Scientist: The target is N-(5'-phosphoribosyl)anthranilate isomerase from Rhodobacterales: MSASFALPTGRDWLDQVFACRAATTGGVIRRQVVDVVREVGEATFVAEVRRRGFRLIRTQGHFIVVCGDGAIEIVI

The starting antibody Fv, numbered sequentially along each chain, is: VH: QVQLVQSGAEVKKPGSSVKVSCKASGGTFSTYFIHWVRQAPGQGLEWIGRIHPLYDVTNYNQKFKGRATITADKSTSTAYMELSSLRSEDTAVYYCARLEDSYFDTLSYWGQGTLVTVSS VL: QIQLTQSPSSLSASVGDRVTITCSASSSVGYLYWYQQKPGKAPKAWIYYTDNLESGVPSRFSGSGSGTDYTLTISSLQPEDFATYYCQQSDGRAWTFGGGTKVEIK

Predicted starting complex, target first:
Amino acid sequence: MSASFALPTGRDWLDQVFACRAATTGGVIRRQVVDVVREVGEATFVAEVRRRGFRLIRTQGHFIVVCGDGAIEIVI
Amino acid sequence: QVQLVQSGAEVKKPGSSVKVSCKASGGTFSTYFIHWVRQAPGQGLEWIGRIHPLYDVTNYNQKFKGRATITADKSTSTAYMELSSLRSEDTAVYYCARLEDSYFDTLSYWGQGTLVTVSS
Amino acid sequence: QIQLTQSPSSLSASVGDRVTITCSASSSVGYLYWYQQKPGKAPKAWIYYTDNLESGVPSRFSGSGSGTDYTLTISSLQPEDFATYYCQQSDGRAWTFGGGTKVEIK
């Protein structure tokens, strides 16, 4: 009998969002707002980004996590 | 100012259903989770569930899964909570509540509460 | 679902006492929230993100903790602080409240 793997949901989904190279290297993470709402809700997602000291942008139905605490400049 | 106004008190028989309404005003409705919380006389707060009206996302306390149904009507800025198969233990004040803003898990706006009494 | 256990369920204290309320989670949570409720009224948001006071909450209140163990502390109890306090968490799809701690005058 083979094991099957379910996609992560809820808190596990949230943990996996940040289990990536971008989170340790100052990269960028992008997620759809609807997926954030479905899995944990916006407020829980914002709290997690805040806990990590990262920055968060919302644009056109997406969340953009900047995995660092530096300033963000809007070029245009 | 955001206001949540709930439907009036109800007296119900065991085995029946109740549907409590929560009309929001004074702000944007569709982009905020509306939560339902109850409190039995002399008891603590119990989360029932929530709905995000824009995305039609619902989440329920496992205890109420199969008995509670939470819906929203964006055109009237009204959320509803229906509880079926009522028992005397369901006698409580039912609150709707909303976050301060969509990015903050703090229930800052509460309805006045709706007393539902379940008795024979 | 994460269960929250508050302790004590009630306590009696005098004005000026230091009061500590605990909230234990069945598994680790990211942040904990506290509400104050007075009889006949809806709860009020009190402490968010574990240790941040809501606007208008007196500085004698503080929150602390991490993982599974959290506290709310009142450094010098005042007459207006007699109420029931609830912890709450939202670290998944389901919210849960603690059972409450009633703070009464001795």

Colleague: Every structure and binding effect here is a computed estimate, presumably reasonable, but never measured.

Scientist: If heavy F104T were the only difference from the start, would binding remain the same?

Colleague: No, it is predicted to increase. Both side chains in this CDR-H3 position only graze target A43, but neighboring heavy D105 now rests against target T44. Perhaps the smaller residue lets the loop settle better. This variant becomes the template for further substitutions.

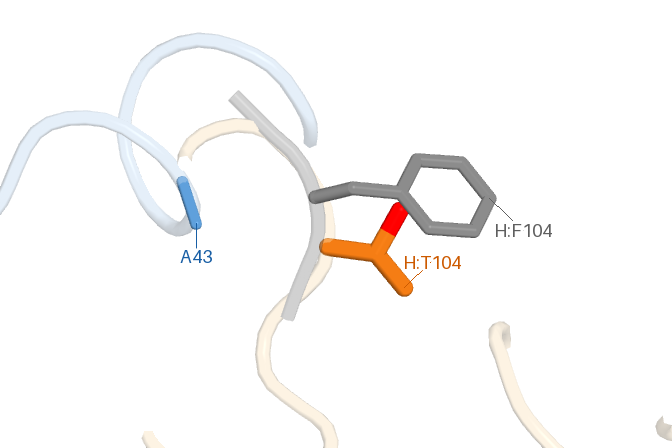
Heavy F104T beside target A43, with the old side chain gray, the new one orange and the target's residues blue. Throughout, dashed lines are the polar contacts of just the one model drawn; the description keeps to bonds found in a majority of the models.

Scientist: Suppose we add heavy L99N and light S90N. What happens to binding?

Colleague: Predicted binding increases, and both join the template. Heavy L99 only brushes target A43, and its replacement has no lasting contact. In CDR-L3, light S90 hydrogen-bonds to target T44 through its backbone, whereas asparagine uses its side chain. Light R93 gains packing around target T9 and G10, while heavy D105 loses some contact with target T44. Neither substitution can be credited alone.

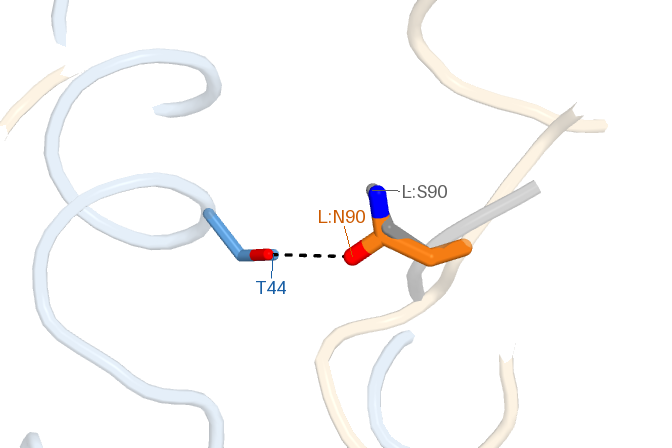
Light S90N beside target T44.

Scientist: Will light N90L let the binder engage the target more strongly?

Colleague: No, far less strongly in the prediction, so asparagine stays. Leucine lies against target T44, but its side chain cannot hydrogen-bond to it. This spot beside a hydroxyl seems to suit a compact polar residue better than a hydrophobic one.

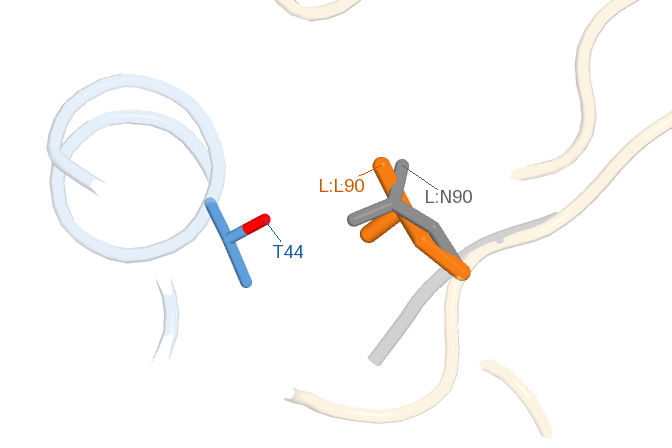
Light N90L beside target T44.

Scientist: After heavy H52N, does the antibody bind more or less avidly?

Colleague: Far less avidly, the model suggests. In the template, this CDR-H2 histidine sits against target V37 and hydrogen-bonds to target E42. The variant cannot be placed reliably, so its contacts are unknown. Asparagine may be too small to serve both roles, and histidine is kept.

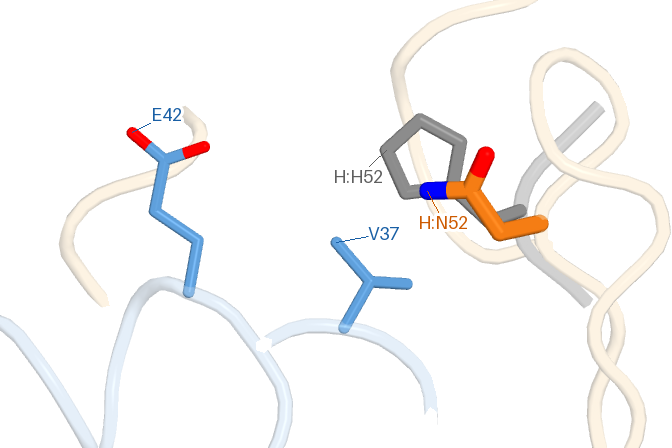
Heavy H52N with target V37 and E42.

Scientist: With heavy Y103E as the only change to the template, would binding stay the same?

Colleague: No, it is expected to fall sharply, so tyrosine remains. Its ring in CDR-H3 nestles against target E42, V46 and F63, and it hydrogen-bonds to target R58. Glutamate retains only the contact with target V46. It probably covers this partly hydrophobic patch poorly, while bringing negative charge near target E42.

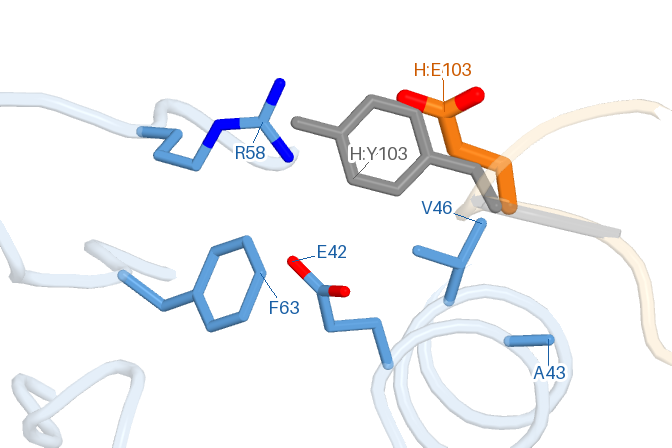
Heavy Y103E with target E42, V46, R58 and F63.

Scientist: What happens to binding if we introduce light Y31R?

Colleague: Modelled binding drops steeply, and the template stands. The CDR-L1 tyrosine lies against target A47 and R51 and hydrogen-bonds to target R50. Arginine turns to target T44 instead, and light Y49 loses its packing against target R50. A positive side chain is plausibly unwelcome beside those target arginines.

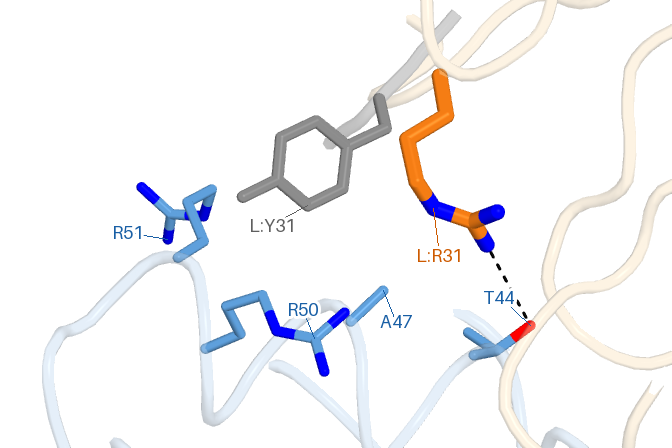
Light Y31R with target T44, A47, R50 and R51.

Scientist: Will heavy D105P make the antibody engage more strongly?

Colleague: Yes, more strongly by prediction, and it enters the template. Aspartate contacts target A43 and hydrogen-bonds to target T44, whereas proline merely skims target A43. Elsewhere, heavy S102 comes against target E42, light D91 forms a salt bridge with target R11, and light N90 switches to bonding target T44 through its backbone. Proline's own contacts don't explain the gain, but it may hold CDR-H3 in a useful shape.

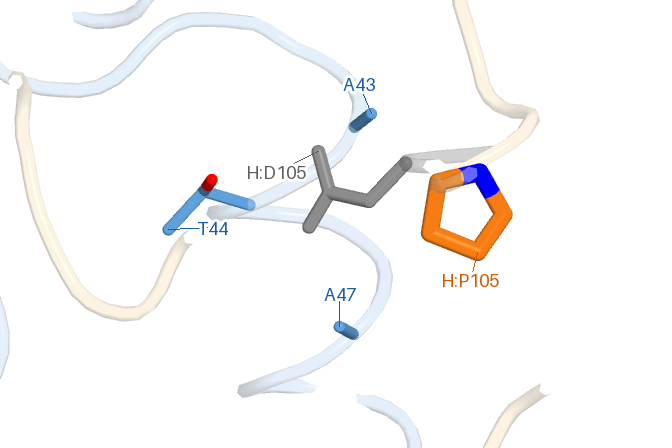
Heavy D105P with target A43, T44 and A47.

Scientist: After light R93S, is binding more or less avid?

Colleague: Apparently neither; predicted binding looks unchanged, and the template keeps arginine. That CDR-L3 residue forms a salt bridge with target E39 and hydrogen bonds to the backbone of target P8, T9 and E39. Serine hardly reaches target E39 and V40, but light D91 gains packing and a backbone hydrogen bond with target R11, which may compensate.

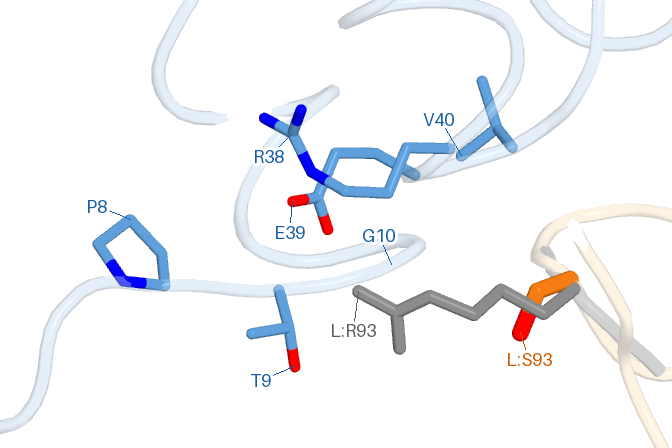
Light R93S with target P8, T9, E39 and V40.

Scientist: If light Y33L were the only difference, would binding hold steady?

Colleague: No, it would decrease greatly, according to the model, so tyrosine stays. This CDR-L1 residue only grazes target A47, and leucine makes no stable contact, so direct contacts explain little. However, light Y31 loses its hydrogen bonds to target R50 and R51, and heavy S102 comes away from target E42. The ring may brace the surrounding loops.

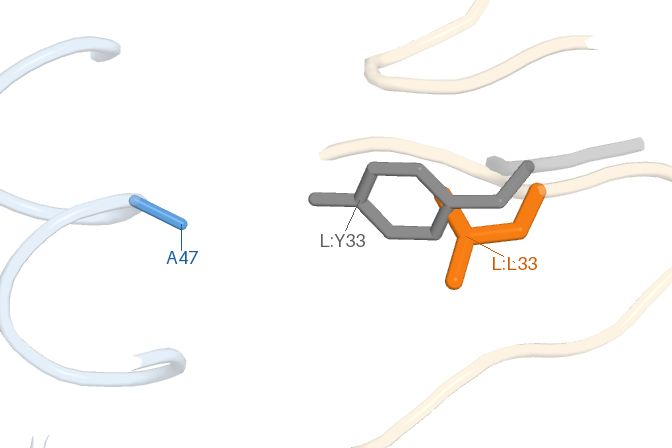
Light Y33L beside target A47.

Scientist: Say we introduce light Y31W. What does binding do?

Colleague: It stays put in the prediction, as does the template. Tryptophan gives up tyrosine's hydrogen bonds to target R50 and the backbone of target R51. It lies across target A47, R50 and R51 and bonds to that alanine's backbone. Either large aromatic ring seems to suit these arginines.

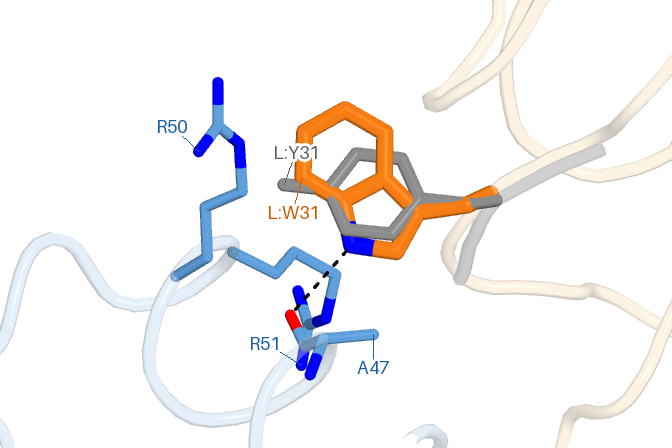
Light Y31W with target A47, R50 and R51.

Scientist: Will heavy S102I together with heavy Y103V strengthen engagement?

Colleague: No, computed binding is weaker, and neither is kept. Isoleucine takes over the tyrosine's patch of target E42, V46 and F63, while valine scarcely reaches target V46. Gone are the serine's backbone hydrogen bond with target A43 and the tyrosine's bond to target R58. Hydrophobic cover alone may be insufficient, though the two substitutions' effects cannot be separated.

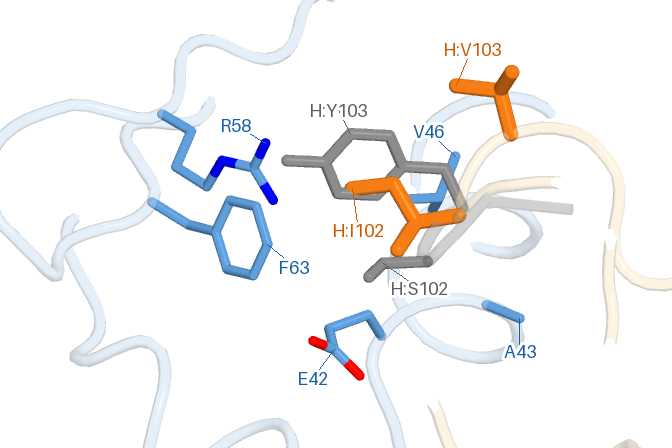
Heavy S102I and Y103V with target E42, A43, V46, R58 and F63.

Scientist: After light Y31H and light D91S, does it bind more or less avidly?

Colleague: Much less avidly, the prediction says, so the template is unchanged. Histidine still meets target A47 and R51 and bonds to the alanine's backbone, but lacks tyrosine's hydrogen bonds to target R50 and R51. Serine replaces the salt bridge to target R11 with a hydrogen bond and packing. Light R93 also loses its bonds to the target backbone and approaches the like charge of target R38. Either substitution, or both, could be responsible.

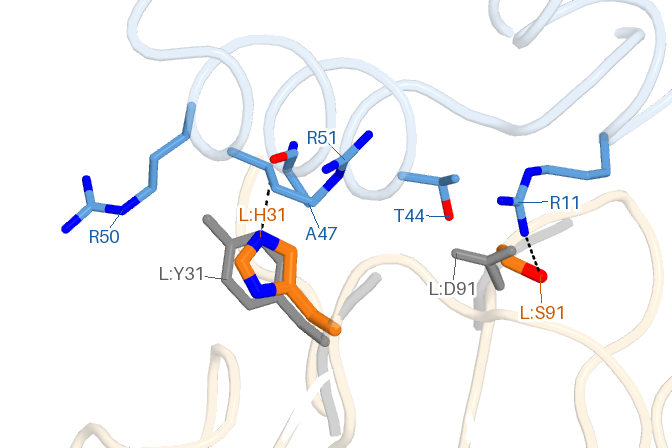
Light Y31H and D91S with target R11, A47, R50 and R51.

Scientist: Would binding remain the same with heavy Y55N alone?

Colleague: No, a large decrease is predicted, and tyrosine is retained. In CDR-H2 it covers target V33, V34 and V37. The variant has no dependable pose to inspect, but a small polar amide is presumably a poor match for those valines.

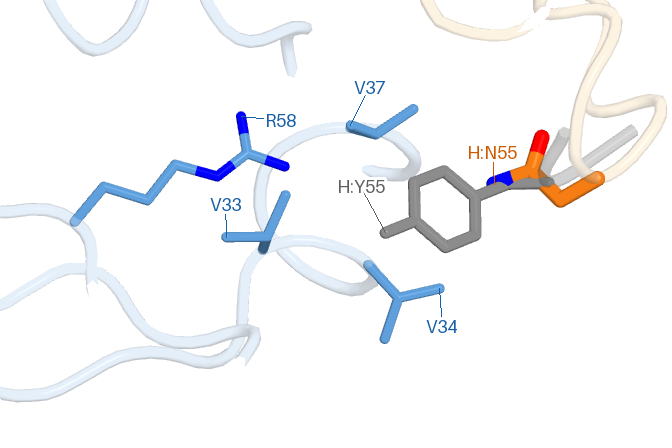
Heavy Y55N, laid onto the template's pose, with target V33, V34 and V37.

Scientist: What happens to binding on introducing light G30W?

Colleague: Modelled binding stays about level, so glycine remains. In CDR-L1 it only skirts target R11 and R51, whereas tryptophan leans on target R51. Meanwhile, light R93 trades hydrogen bonds with target P8 and T9 for packing against target T9 and G10. There seems to be room for bulk, but no net reward.

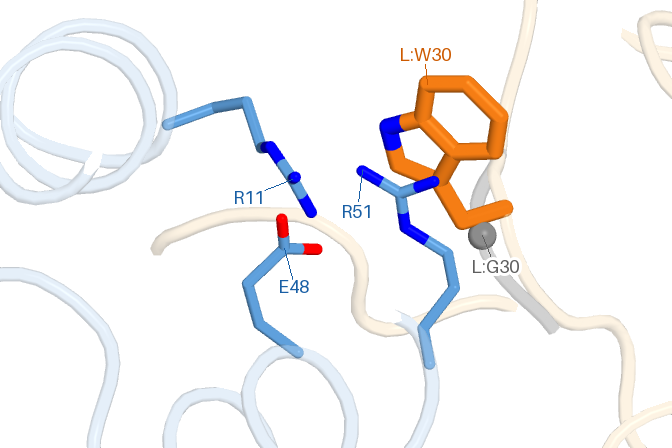
Light G30W with target R11, E48 and R51.

Scientist: Will heavy Y103W let it engage more strongly?

Colleague: No, about as strongly in the model, and the template keeps tyrosine. Tryptophan still meets target E42 and V46, but not target F63 or R58. Heavy S102 now hydrogen-bonds to target E42 and R58 instead of target A43, and heavy H52 loses its bond to target E42. With a large ring in place, the polar contacts can apparently rearrange at little cost.

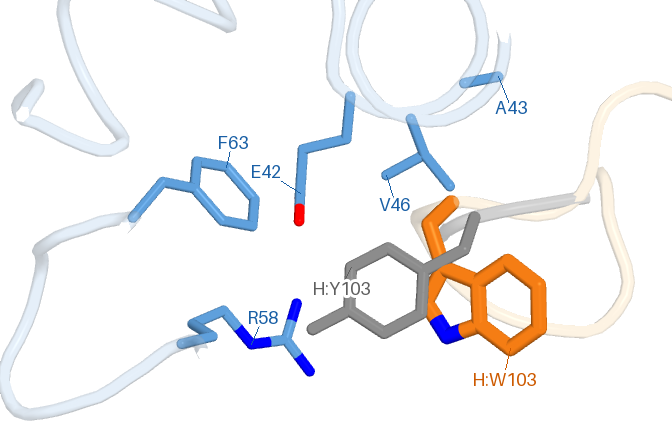
Heavy Y103W with target E42, A43, V46, R58 and F63.

Scientist: After light G92S and light R93Y, is binding more or less avid?

Colleague: Neither, it seems; computed binding is similar, and the pair is not carried forward. Glycine makes only glancing contacts, while serine rests on target R11 and bonds to its backbone. Tyrosine lies against target G10, giving up arginine's salt bridge and hydrogen bonds. Light D91 also gains contact with target R11, so gains there may offset the losses.

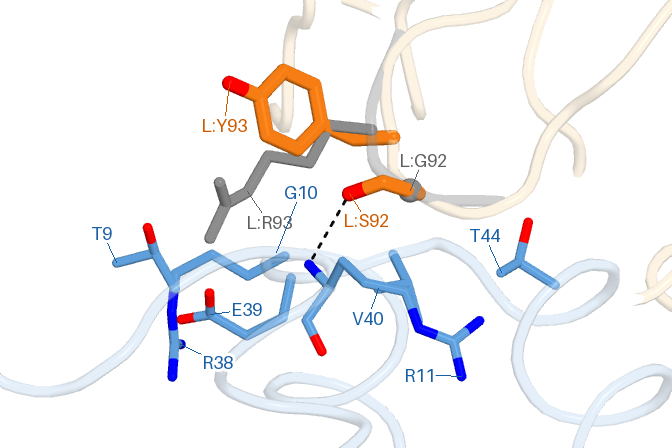
Light G92S and R93Y with target T9, G10, R11 and E39.

Scientist: Which design comes out best overall?

Colleague: The template carrying heavy L99N, F104T and D105P with light S90N. It is predicted to bind far better than the start, with a confidently modelled interface: VH: QVQLVQSGAEVKKPGSSVKVSCKASGGTFSTYFIHWVRQAPGQGLEWIGRIHPLYDVTNYNQKFKGRATITADKSTSTAYMELSSLRSEDTAVYYCARNEDSYTPTLSYWGQGTLVTVSS VL: QIQLTQSPSSLSASVGDRVTITCSASSSVGYLYWYQQKPGKAPKAWIYYTDNLESGVPSRFSGSGSGTDYTLTISSLQPEDFATYYCQQNDGRAWTFGGGTKVEIK

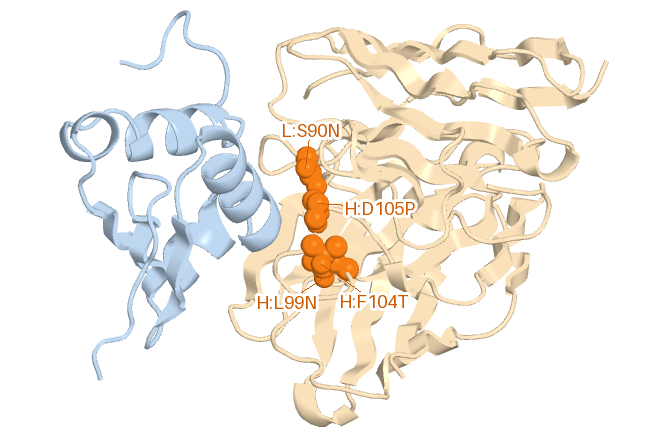
The final complex, with the target pale blue, the binder pale orange and side chains that differ from the start as orange spheres.

Scientist: So what does this target want from a binder?

Colleague: The predictions favor aromatic rings against its helical surface. Heavy Y55 covers the target's valine patch, with heavy F33 and V57 alongside, and heavy H52 links target V37 and E42. Tyrosine or tryptophan suits both heavy 103, against target E42 and V46, and light 31, against target A47, R50 and R51. Light Y33 seems to matter indirectly.

Around those rings, the favored design has a compact polar residue at light 90 facing target T44, aspartate at light 91 paired with target R11, and heavy R50 and S102 bonding to the target backbone. Threonine at heavy 104 and proline at heavy 105 are preferred, possibly for loop shape, while light 30, 92 and 93 tolerate the changes tried.

The predictions argue against asparagine at heavy 52 or 55, leucine at light 33 or 90, and replacing a ring with a charge that matches the nearby target residues, as with glutamate at heavy 103 or arginine at light 31.